# Reading a Nanobody Interface on a Nucleotide-Sugar Dehydrogenase

## The target and its site

The target is a UDP-glucose/GDP-mannose dehydrogenase family protein from Chloroflexota, possibly one domain of it. Enzymes of this family oxidize nucleotide sugars.

Target sequence: MEINNIRRGMAVEQAKSLLGSEDLSGKVIGLLGLSFKPNTDDMRDAPSVTIANLLIKSGASVRAYDPIAMDEAANLLPDVKMVKSPYIMAEGCDLLMVITEWNEFRQLDLTRIKEAMNKPVLYDGRNIYDPDKMAEIGFNYRGVGRGYNGR

The binder is a nanobody, which meets its target through three loops, CDR1 to CDR3.

Starting binder sequence: QVQLVESGGGSVQAGGSLRLSCVASGDISRILVMGWFRQAPGKEREGVAALYRRLRITYYADSVKGRFTVSLDNAKNTVYLQMNSLKPEDTALYYCAARDIPDTDLDDASDFDYWGQGTQVTVSA

Predicted complex (target, then binder):
């Protein structure tokens, strides 16, 4: 329990670090994934619930896309805007956070995601992307247990 | 405080063309979608065409597909509606609209927070 809360808090601290502020008012953050694991709608102990609530408490507007779990998650996260397309969800976002390692996310057109975002900043909580490739596309990219994007 | 100002309405004969423009001003940094709605006499307001400002994903009502083109100049904060092959049933008051939410449905007027005053398009037989 405490270790899981530390990891969820660390994701929020990484979001604040990437956005350069403790106060996230006026920031729009998109979550890629909501369920505990890919290929399920299981929300039990899902880190997305804790992370989204902490981001909202810090002042952020939070959106989410999950291939399967959005209906289940909506009851747990009434203040999160569920968006049925990851590309539309990304429109105008200041940060994307990968929460669940869905295979669909590995296949996203990341150039198109970058073009949709206000600034191309991505925290990869599941390390599903190659840091060198993300830097090449032009993302400010950070993975779990990794340094800053290309620097 | 977003202001939308339409121009380009007028009267034309069936088969003709018009181009509507809408300039957005004010606090527009958070606007995600811009587009056009219309209301004919005795009818409910309907979505005509819209697009996402960055992704350029477009919506067109079935009745205008192939005839109307929505486009956007972000440097001028201006959305356009090119209307070709106009028909009498296109006669309506055309409204520019904008919103700051990322809903996938672009034709739902209740999702749009910002509206112009409208510009009349009249198409004679």
């Amino acid at each position: 329990m405490e270790i899981n809360n530390i990891r969820r808090g660390m994701a929020v601290e990484q979001a604040k670090s990437l956005l350069g502020s403790e106060d996230l008012s006026g920031k729009v953050i998109g979550l890629l994934g909501l369920s505990f694991k890919p290929n399920t709608d299981d929300m039990r102990d899902a880190p997305s619930v804790t992370i989204a609530n902490l981001l909202i408490k810090s002042g952020a507007s939070v959106r989410a896309y999950d291939p399967i779990a959005m209906d289940e998650a909506a009851n747990l996260l009434p203040d999160v805007k569920m968006v049925k397309s990851p590309y539309i969800m990304a429109e105008g976002c200041d940060l994307l956070m990968v929460i669940t390692e869905w295979n669909e996310f590995r296949q996203l057109d990341l150039t198109r995601i970058k073009e949709a975002m206000n600034k191309p900043v991505l925290y990869d909580g599941r390390n599903i992307y190659d840091p060198d490739k993300m830097a090449e596309i032009g993302f400010n990219y950070r993975g779990v247990g990794r340094g800053y994007n290309g620097r | 405080q977003v202001q939308l100002v339409e121009s380009g309405g007028g009267s034309v004969q069936a088969g003709g063309s018009l181009r509507l423009s809408c300039v957005a001003s004010g606090d527009i940094s958070r606007i995600l979608v811009m587009g056009w709605f219309r209301q004919a006499p005795g009818k409910e307001r309907e979505g005509v065409a819209a697009l996402y400002r960055r992704l350029r994903i477009t919506y067109y009502a079935d009745s205008v597909k192939g005839r109307f083109t929505v486009s956007l100049d972000n440097a001028k904060n201006t959305v356009y509606l090119q209307m070709n092959s106009l028909k009498p049933e296109d006669t309506a008051l055309y409204y520019c609209a904008a919103r700051d939410i990322p809903d996938t449905d672009l034709d739902d007027a209740s999702d749009f927070d910002y509206w112009g005053q409208g510009t009349q398009v009249t198409v004679s037989a």

Residues are numbered sequentially along each chain. Structures and outcomes alike are computed: the verdicts on binding reflect how good an interface looks to a model, and no experiment stands behind them.

The site combines a greasy patch with a good deal of charge. Target helices supply Tyr87, Ile88, Arg112 and Ala116; nearby loops add Glu91 and a lysine-bearing stretch, Lys81 to Ser85. In the starting model, the binder's CDR2 lies over the helices and Glu91, while its CDR3 reaches Arg63, Lys81 and Ile88. Each mutant below is built on the parent sequence, the best design so far, and replaces it only if predicted to bind better.

## CDR2 over the helices, CDR3 by the lysine loop

The first mutant is Y52D/L55M, both in CDR2. Tyr52 packs against the target's Ile88 and Glu91. Leu55 sits among Tyr87, Ile88, Glu91, Arg112 and Ala116, and its backbone hydrogen-bonds to Glu91. Computed for Y52D/L55M: far weaker binding to the target. The model finds no pose it can trust, and the parent sequence stays. Asp52 probably suits this spot poorly, since it brings a negative charge close to Glu91, but the pair doesn't show which mutation does the harm.

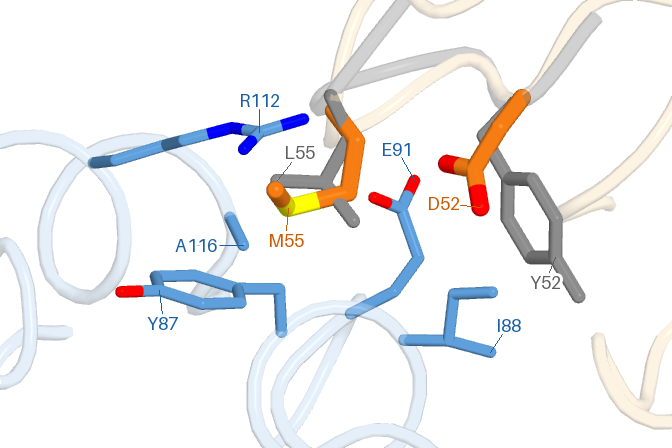
Close-up of Y52D/L55M laid onto the earlier design's pose, with the old side chains gray, the new ones orange and the target's Tyr87, Ile88, Glu91, Arg112 and Ala116 blue. In every panel, a dashed line is a polar contact in that particular model; the text goes by what most predictions agree on, which may be fewer bonds.

Next comes L32S/T104D. Leu32, in CDR1, packs on the target's Glu91; Thr104, in CDR3, packs on Ile88. L32S/T104D vs. the parent sequence: predicted stronger, so it becomes the new parent. Ser32 makes only glancing contact, whereas the Asp104 side chain hydrogen-bonds to the backbone of the target's Lys84 and Ser85. Arg54 also gains a salt bridge with Glu91. An acid beside a lysine-rich loop is a plausible source of the gain, though the two mutations arrive together.

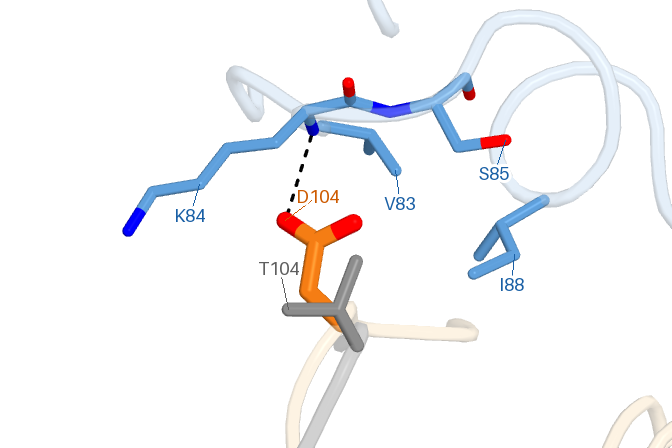
Close-up of T104D, with the target's Val83, Lys84, Ser85 and Ile88.

L55N/D104N changes two residues that now both hold the target: Leu55 through its packing and backbone hydrogen bonds to Glu91 and Arg112, Asp104 through its side-chain bonds to the lysine loop. If I had to sum up L55N/D104N in a word, it'd be worse, and by a wide predicted margin. The parent sequence stays. No reliable pose survives, so there are no new contacts to read. Asn55 is polar where Leu55 was greasy, and Asn104 lacks the acid's charge; either could be to blame.

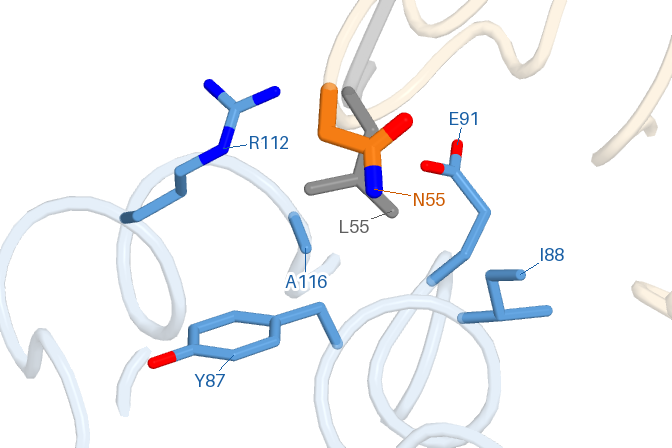
Close-up of L55N laid onto the earlier design's pose, with the target's Tyr87, Ile88, Glu91, Arg112 and Ala116.

Y52F removes a single hydroxyl from Tyr52, which rests on the target's Ile88 and Glu91. In this binder, Y52F is predicted to reduce binding, and it isn't carried forward. Phe52 still packs on both residues, but contacts thin out elsewhere: Leu55 with Ile88, Asp103 with Lys81, Asp104 with Val83. The hydroxyl seems to matter, though the contacts don't say how.

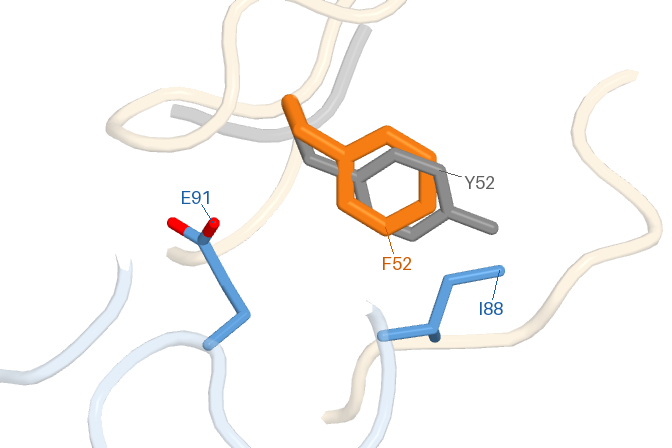
Close-up of Y52F, with the target's Ile88 and Glu91.

D104F puts an aromatic ring in place of the acid that bonds to the backbone of Lys84 and Ser85. The outcome of D104F is a predicted loss of binding to the target, and the parent sequence stays. Phe104 finds no steady contact, and Asp103 no longer packs on Lys81. The likely reason is simple: a phenylalanine side chain can't replace the acid's hydrogen bonds or its charge.

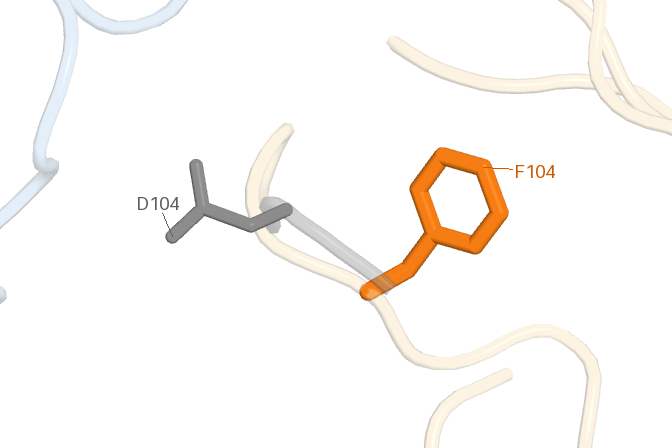
Close-up of D104F, with the old binder laid onto the new pose and no target residue near enough to draw.

## CDR1 and the arginines of CDR2

R30S/S32Y alters two CDR1 residues at the edge of the site. Arg30 brushes the target's Gly26, Val28 and Ser61; Ser32 brushes Arg63, Glu91 and Gly92. R30S/S32Y against the target: highly unfavorable, by prediction. The parent sequence stays, as the model loses its hold on the pose. The bulk of Tyr32 may crowd this edge, but the pair leaves that unsettled.

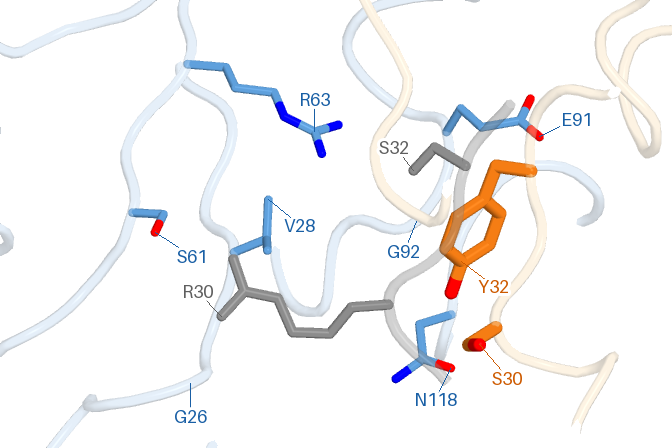
Close-up of R30S/S32Y, with the target's Gly26, Val28, Ser61, Arg63, Glu91, Gly92 and Asn118.

R54K/L55M keeps a positive charge at 54 and a greasy side chain at 55. Arg54 is the busiest residue in CDR2, with a salt bridge and a backbone hydrogen bond to the target's Glu91, a further hydrogen bond to Asn118, and packing on Gly92 and Ala116. Leu55 fills the helix patch beside it. Computed for R54K/L55M: much weaker binding to the target, so the parent sequence stays. No dependable pose remains. Lysine keeps the charge but has fewer hydrogen-bonding groups than arginine, which may count here; the share due to Met55 is unknown.

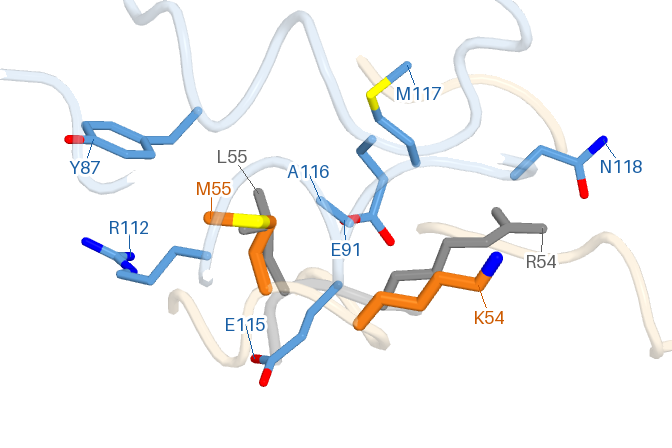
Close-up of R54K/L55M, with the target's Tyr87, Glu91, Arg112, Glu115, Ala116, Met117 and Asn118.

R30W/D104G pairs the lightly engaged Arg30 of CDR1 with Asp104 of CDR3, which is bonded to the lysine loop. R30W/D104G vs. the parent sequence: far weaker, the model expects, and it goes no further. Again the pose dissolves. Glycine has no side chain with which to make Asp104's hydrogen bonds, a probable part of the loss, though Trp30 may add to it.

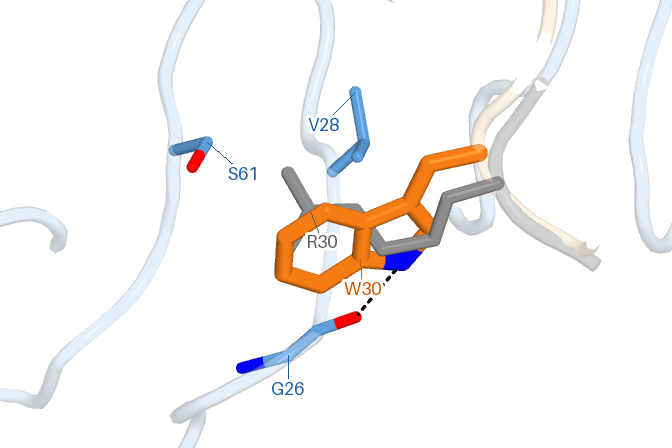
Close-up of R30W, with the target's Gly26, Val28 and Ser61.

R53E/P102I touches both loops. Arg53, in CDR2, skims the target's Glu91; Pro102, in CDR3, packs on Arg63 and Glu91. If I had to sum up R53E/P102I in a word, it'd be worse, with a large predicted drop. The parent sequence stays, and no trustworthy pose is left. Glu53 probably repels Glu91, but Ile102 can't be cleared of blame.

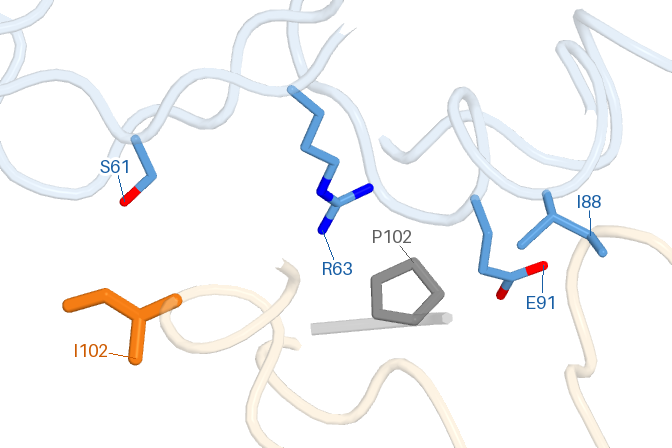
Close-up of P102I laid onto the earlier design's pose, with the target's Ser61, Arg63, Ile88 and Glu91.

L55N now appears alone, at the leucine packed against Tyr87, Ile88, Arg112 and Ala116 of the target. In this binder, L55N is predicted to reduce binding severely, and the parent sequence is kept. The modelled pose falls apart with this one change. A polar amide is likely a poor substitute for leucine on a largely greasy surface.

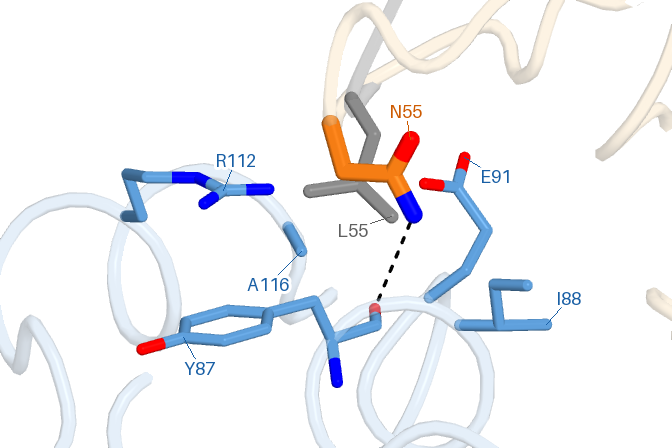
Close-up of L55N, with the target's Tyr87, Ile88, Glu91, Arg112 and Ala116.

## The base of CDR3 and the rim of the site

D100R/I101V changes two CDR3 neighbors with light contacts: Asp100 grazes the target's Arg63, and Ile101 grazes Arg63 and Lys81. The outcome of D100R/I101V is a predicted gain in binding to the target, and it becomes the new parent. Arg100 and Val101 touch the same residues just as lightly. What changes is in CDR1, where Arg30 now forms a salt bridge with the target's Asp94. That may help, but the contacts don't show how the two mutations bring it about.

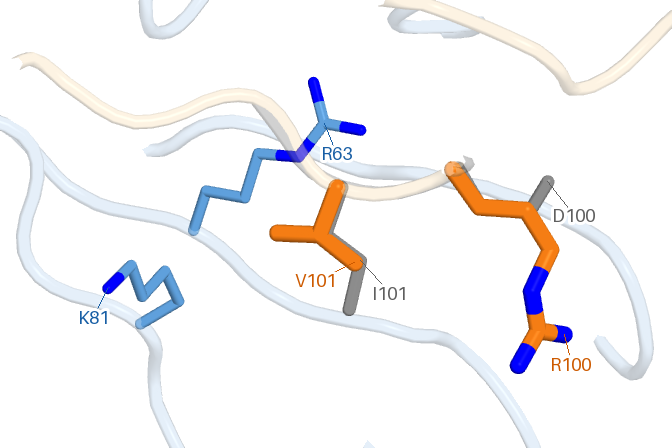
Close-up of D100R/I101V, with the target's Arg63 and Lys81.

R30N/I57E removes that arginine and places an acid in CDR2, where Ile57 only grazes the target's Arg112. R30N/I57E against the target: no real effect, by prediction, so the parent sequence stays. Asn30 loses Asp94, while Glu57 forms a salt bridge with Arg112. Pro102 gains packing on Ile88, and Asp104 loses its bond to Lys84's backbone. One charge pair may roughly offset the other.

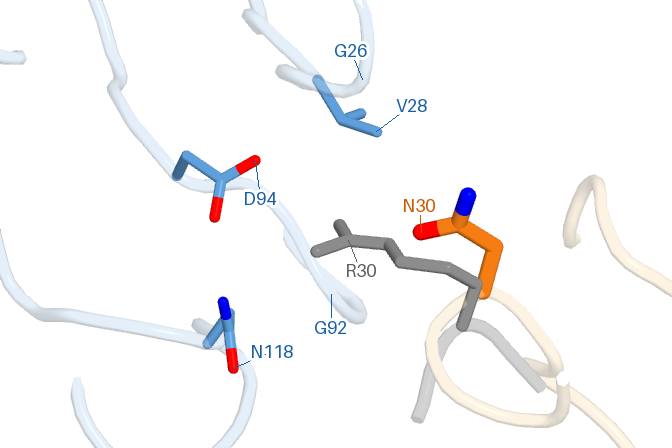
Close-up of R30N, with the target's Gly26, Val28, Gly92, Asp94 and Asn118.

R99A trims a CDR3 arginine that makes no steady contact with the target. Computed for R99A: tighter binding to the target, and it becomes the new parent. Ala99 doesn't touch the target either; the one visible gain is Pro102 packing on Ile88. Losing a long, charged side chain may let CDR3 settle better, but the contacts give only a hint.

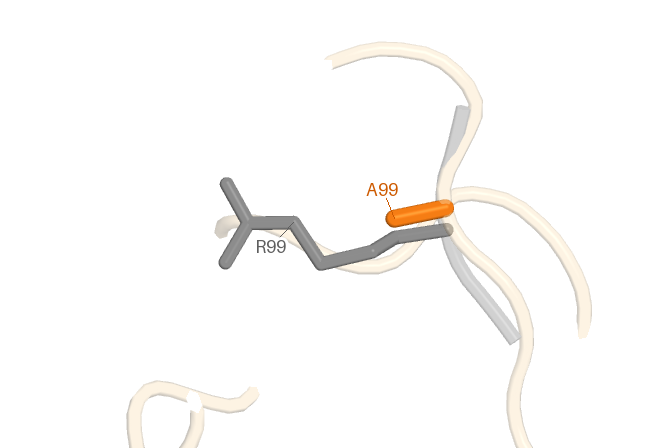
Close-up of R99A, with no target residue near enough to draw.

## The acids of CDR3 and their neighbors

D104V again tests the acid that bonds to the backbone of the target's Lys84 and Ser85. D104V vs. the parent sequence: much weaker, according to the model, and it is dropped. Val104 makes no lasting contact, and in CDR2 Arg53 loses its backbone bond to Glu91 while Arg54 loses its packing on Asn118. Like phenylalanine, valine offers neither charge nor side-chain hydrogen bonds.

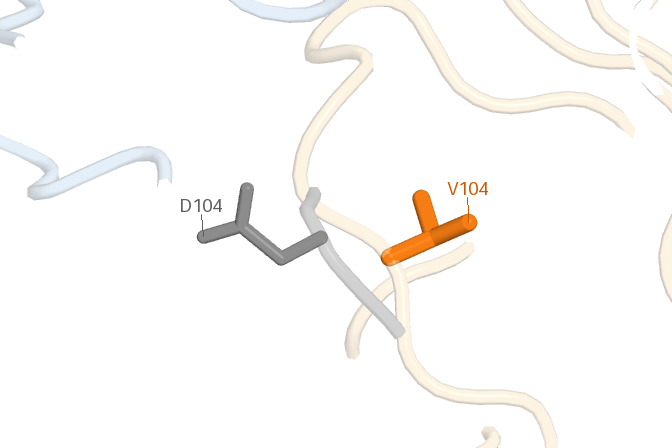
Close-up of D104V, with the old binder laid onto the new pose and no target residue near enough to draw.

I57V/P102V makes two modest changes. Ile57 grazes the target's Arg112, and Pro102 packs on Arg63, Ile88 and Glu91. If I had to sum up I57V/P102V in a word, it'd be worse, as predictions go, and the parent sequence stays. Both valines keep the old contacts. The losses lie nearby: Val101 no longer packs on Lys81, and Asp104 gives up its bond to Ser85's backbone. Losing proline's rigidity may loosen CDR3, although Val57 changes too.

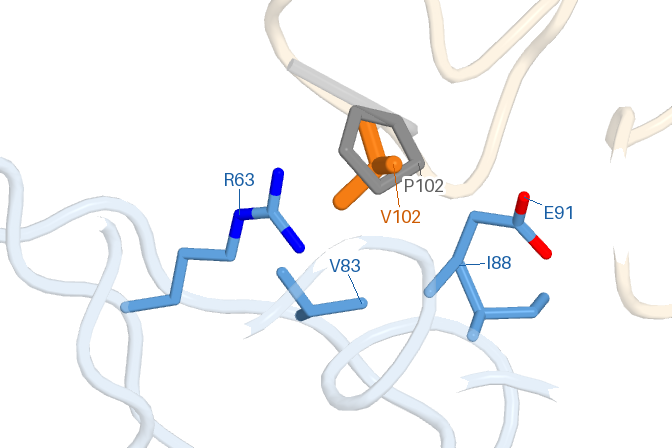
Close-up of P102V, with the target's Arg63, Val83, Ile88 and Glu91.

D103L/D104Y replaces both acids: Asp103, in a salt bridge with the target's Lys81, and Asp104, bonded to the lysine loop. In this binder, D103L/D104Y is predicted to reduce binding sharply, and it isn't kept. Leu103 merely grazes Lys81 and Ile88, Tyr104 packs on Lys84 and Ile88, and Arg53 and Arg54 lose contacts in CDR2. The new packing evidently doesn't repay the lost charge pairing, though the pair can't apportion the damage.

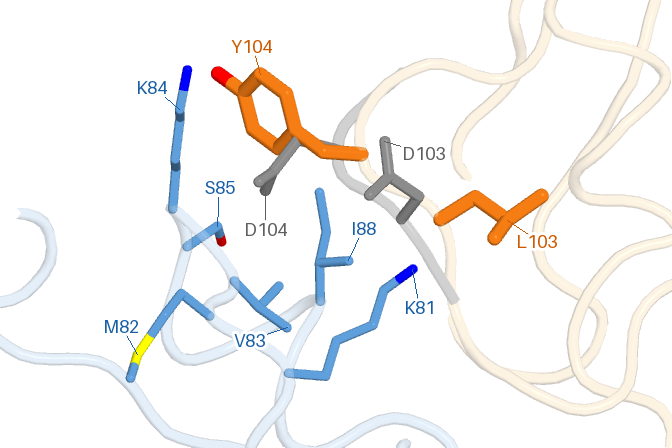
Close-up of D103L/D104Y, with the target's Lys81, Met82, Val83, Lys84, Ser85 and Ile88.

V33A/L55A shortens Val33, a CDR1 residue with no steady target contact, and Leu55, which packs on the helix patch. The outcome of V33A/L55A is a predicted loss of binding to the target, and the parent sequence stays. Ala55 keeps its backbone bond to Glu91 but none of leucine's packing. Ile57 picks up Ile88, while Arg53 and Arg54 lose hydrogen bonds. Alanine is probably too small to fill the patch, with some doubt left by Ala33.

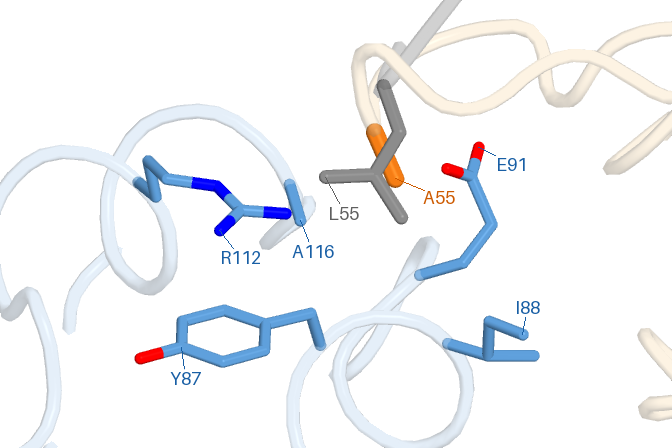
Close-up of L55A, with the target's Tyr87, Ile88, Glu91, Arg112 and Ala116.

R30Y/V101E swaps Arg30, paired with the target's Asp94, and Val101, which packs on Lys81. R30Y/V101E against the target: unfavorable, by prediction, so the parent sequence stands. Tyr30 has no steady contact, while Glu101 forms a salt bridge with Arg63. That new charge pair apparently doesn't make up for what is lost, though the two effects can't be separated.

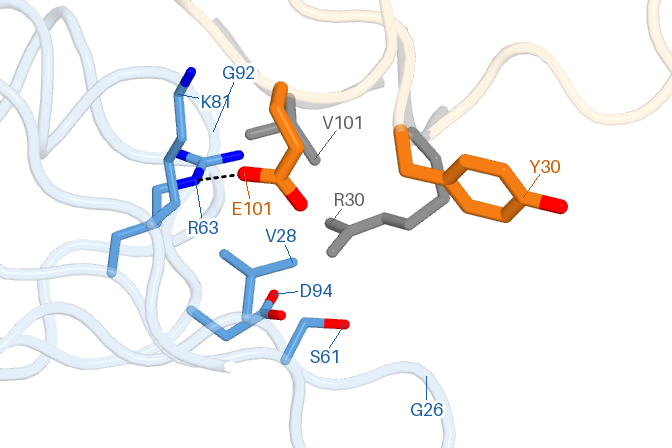
Close-up of R30Y/V101E, with the target's Gly26, Val28, Ser61, Arg63, Lys81, Gly92 and Asp94.

## The finished design

The best design is the parent that R99A produced. It carries L32S, R99A, D100R, I101V and T104D, and is predicted to bind far better than the starting binder.

Final binder sequence: QVQLVESGGGSVQAGGSLRLSCVASGDISRISVMGWFRQAPGKEREGVAALYRRLRITYYADSVKGRFTVSLDNAKNTVYLQMNSLKPEDTALYYCAAARVPDDDLDDASDFDYWGQGTQVTVSA

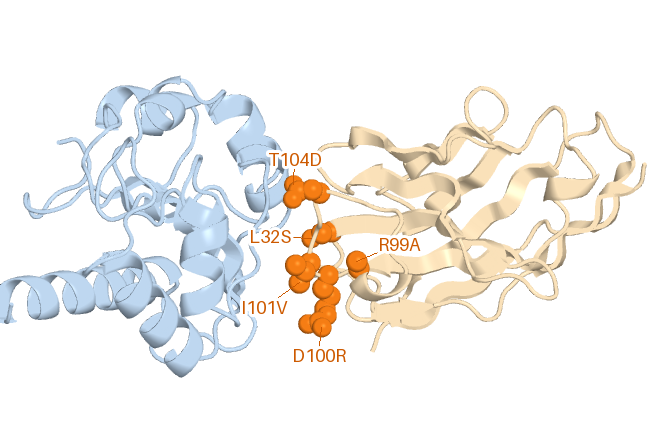
The whole final complex, with the target pale blue, the binder pale orange and the side chains that differ from the start shown as orange spheres.

## What this target wants from a binder

The predictions favor a greasy anchor in CDR2 and acids in CDR3. Position 55 wants leucine against the target's Tyr87, Ile88, Arg112 and Ala116. Asparagine fails there on its own, and methionine and alanine appear only in losing pairs. Position 52 favors tyrosine, since even phenylalanine is predicted to be weaker.

Position 104 wants aspartate facing the lysine loop. Phenylalanine and valine each lose alone, and asparagine, glycine and tyrosine lose in company. Aspartate at 103, paired with Lys81, looks worth keeping, though it is tested only alongside 104.

Around Glu91, arginines at 53 and 54 suit the target's negative charge; the evidence against glutamate at 53 and lysine at 54 comes from pairs. Proline at 102 also looks preferable to isoleucine or valine, with the same caution.

The rim is more forgiving. Arg30 can reach Asp94, yet its loss is tolerated when Glu57 pairs with Arg112. Alanine at 99 helps by itself without touching the target, a reminder that contacts alone don't explain every prediction. Above all, avoid a polar side chain at 55 and a greasy one at 104.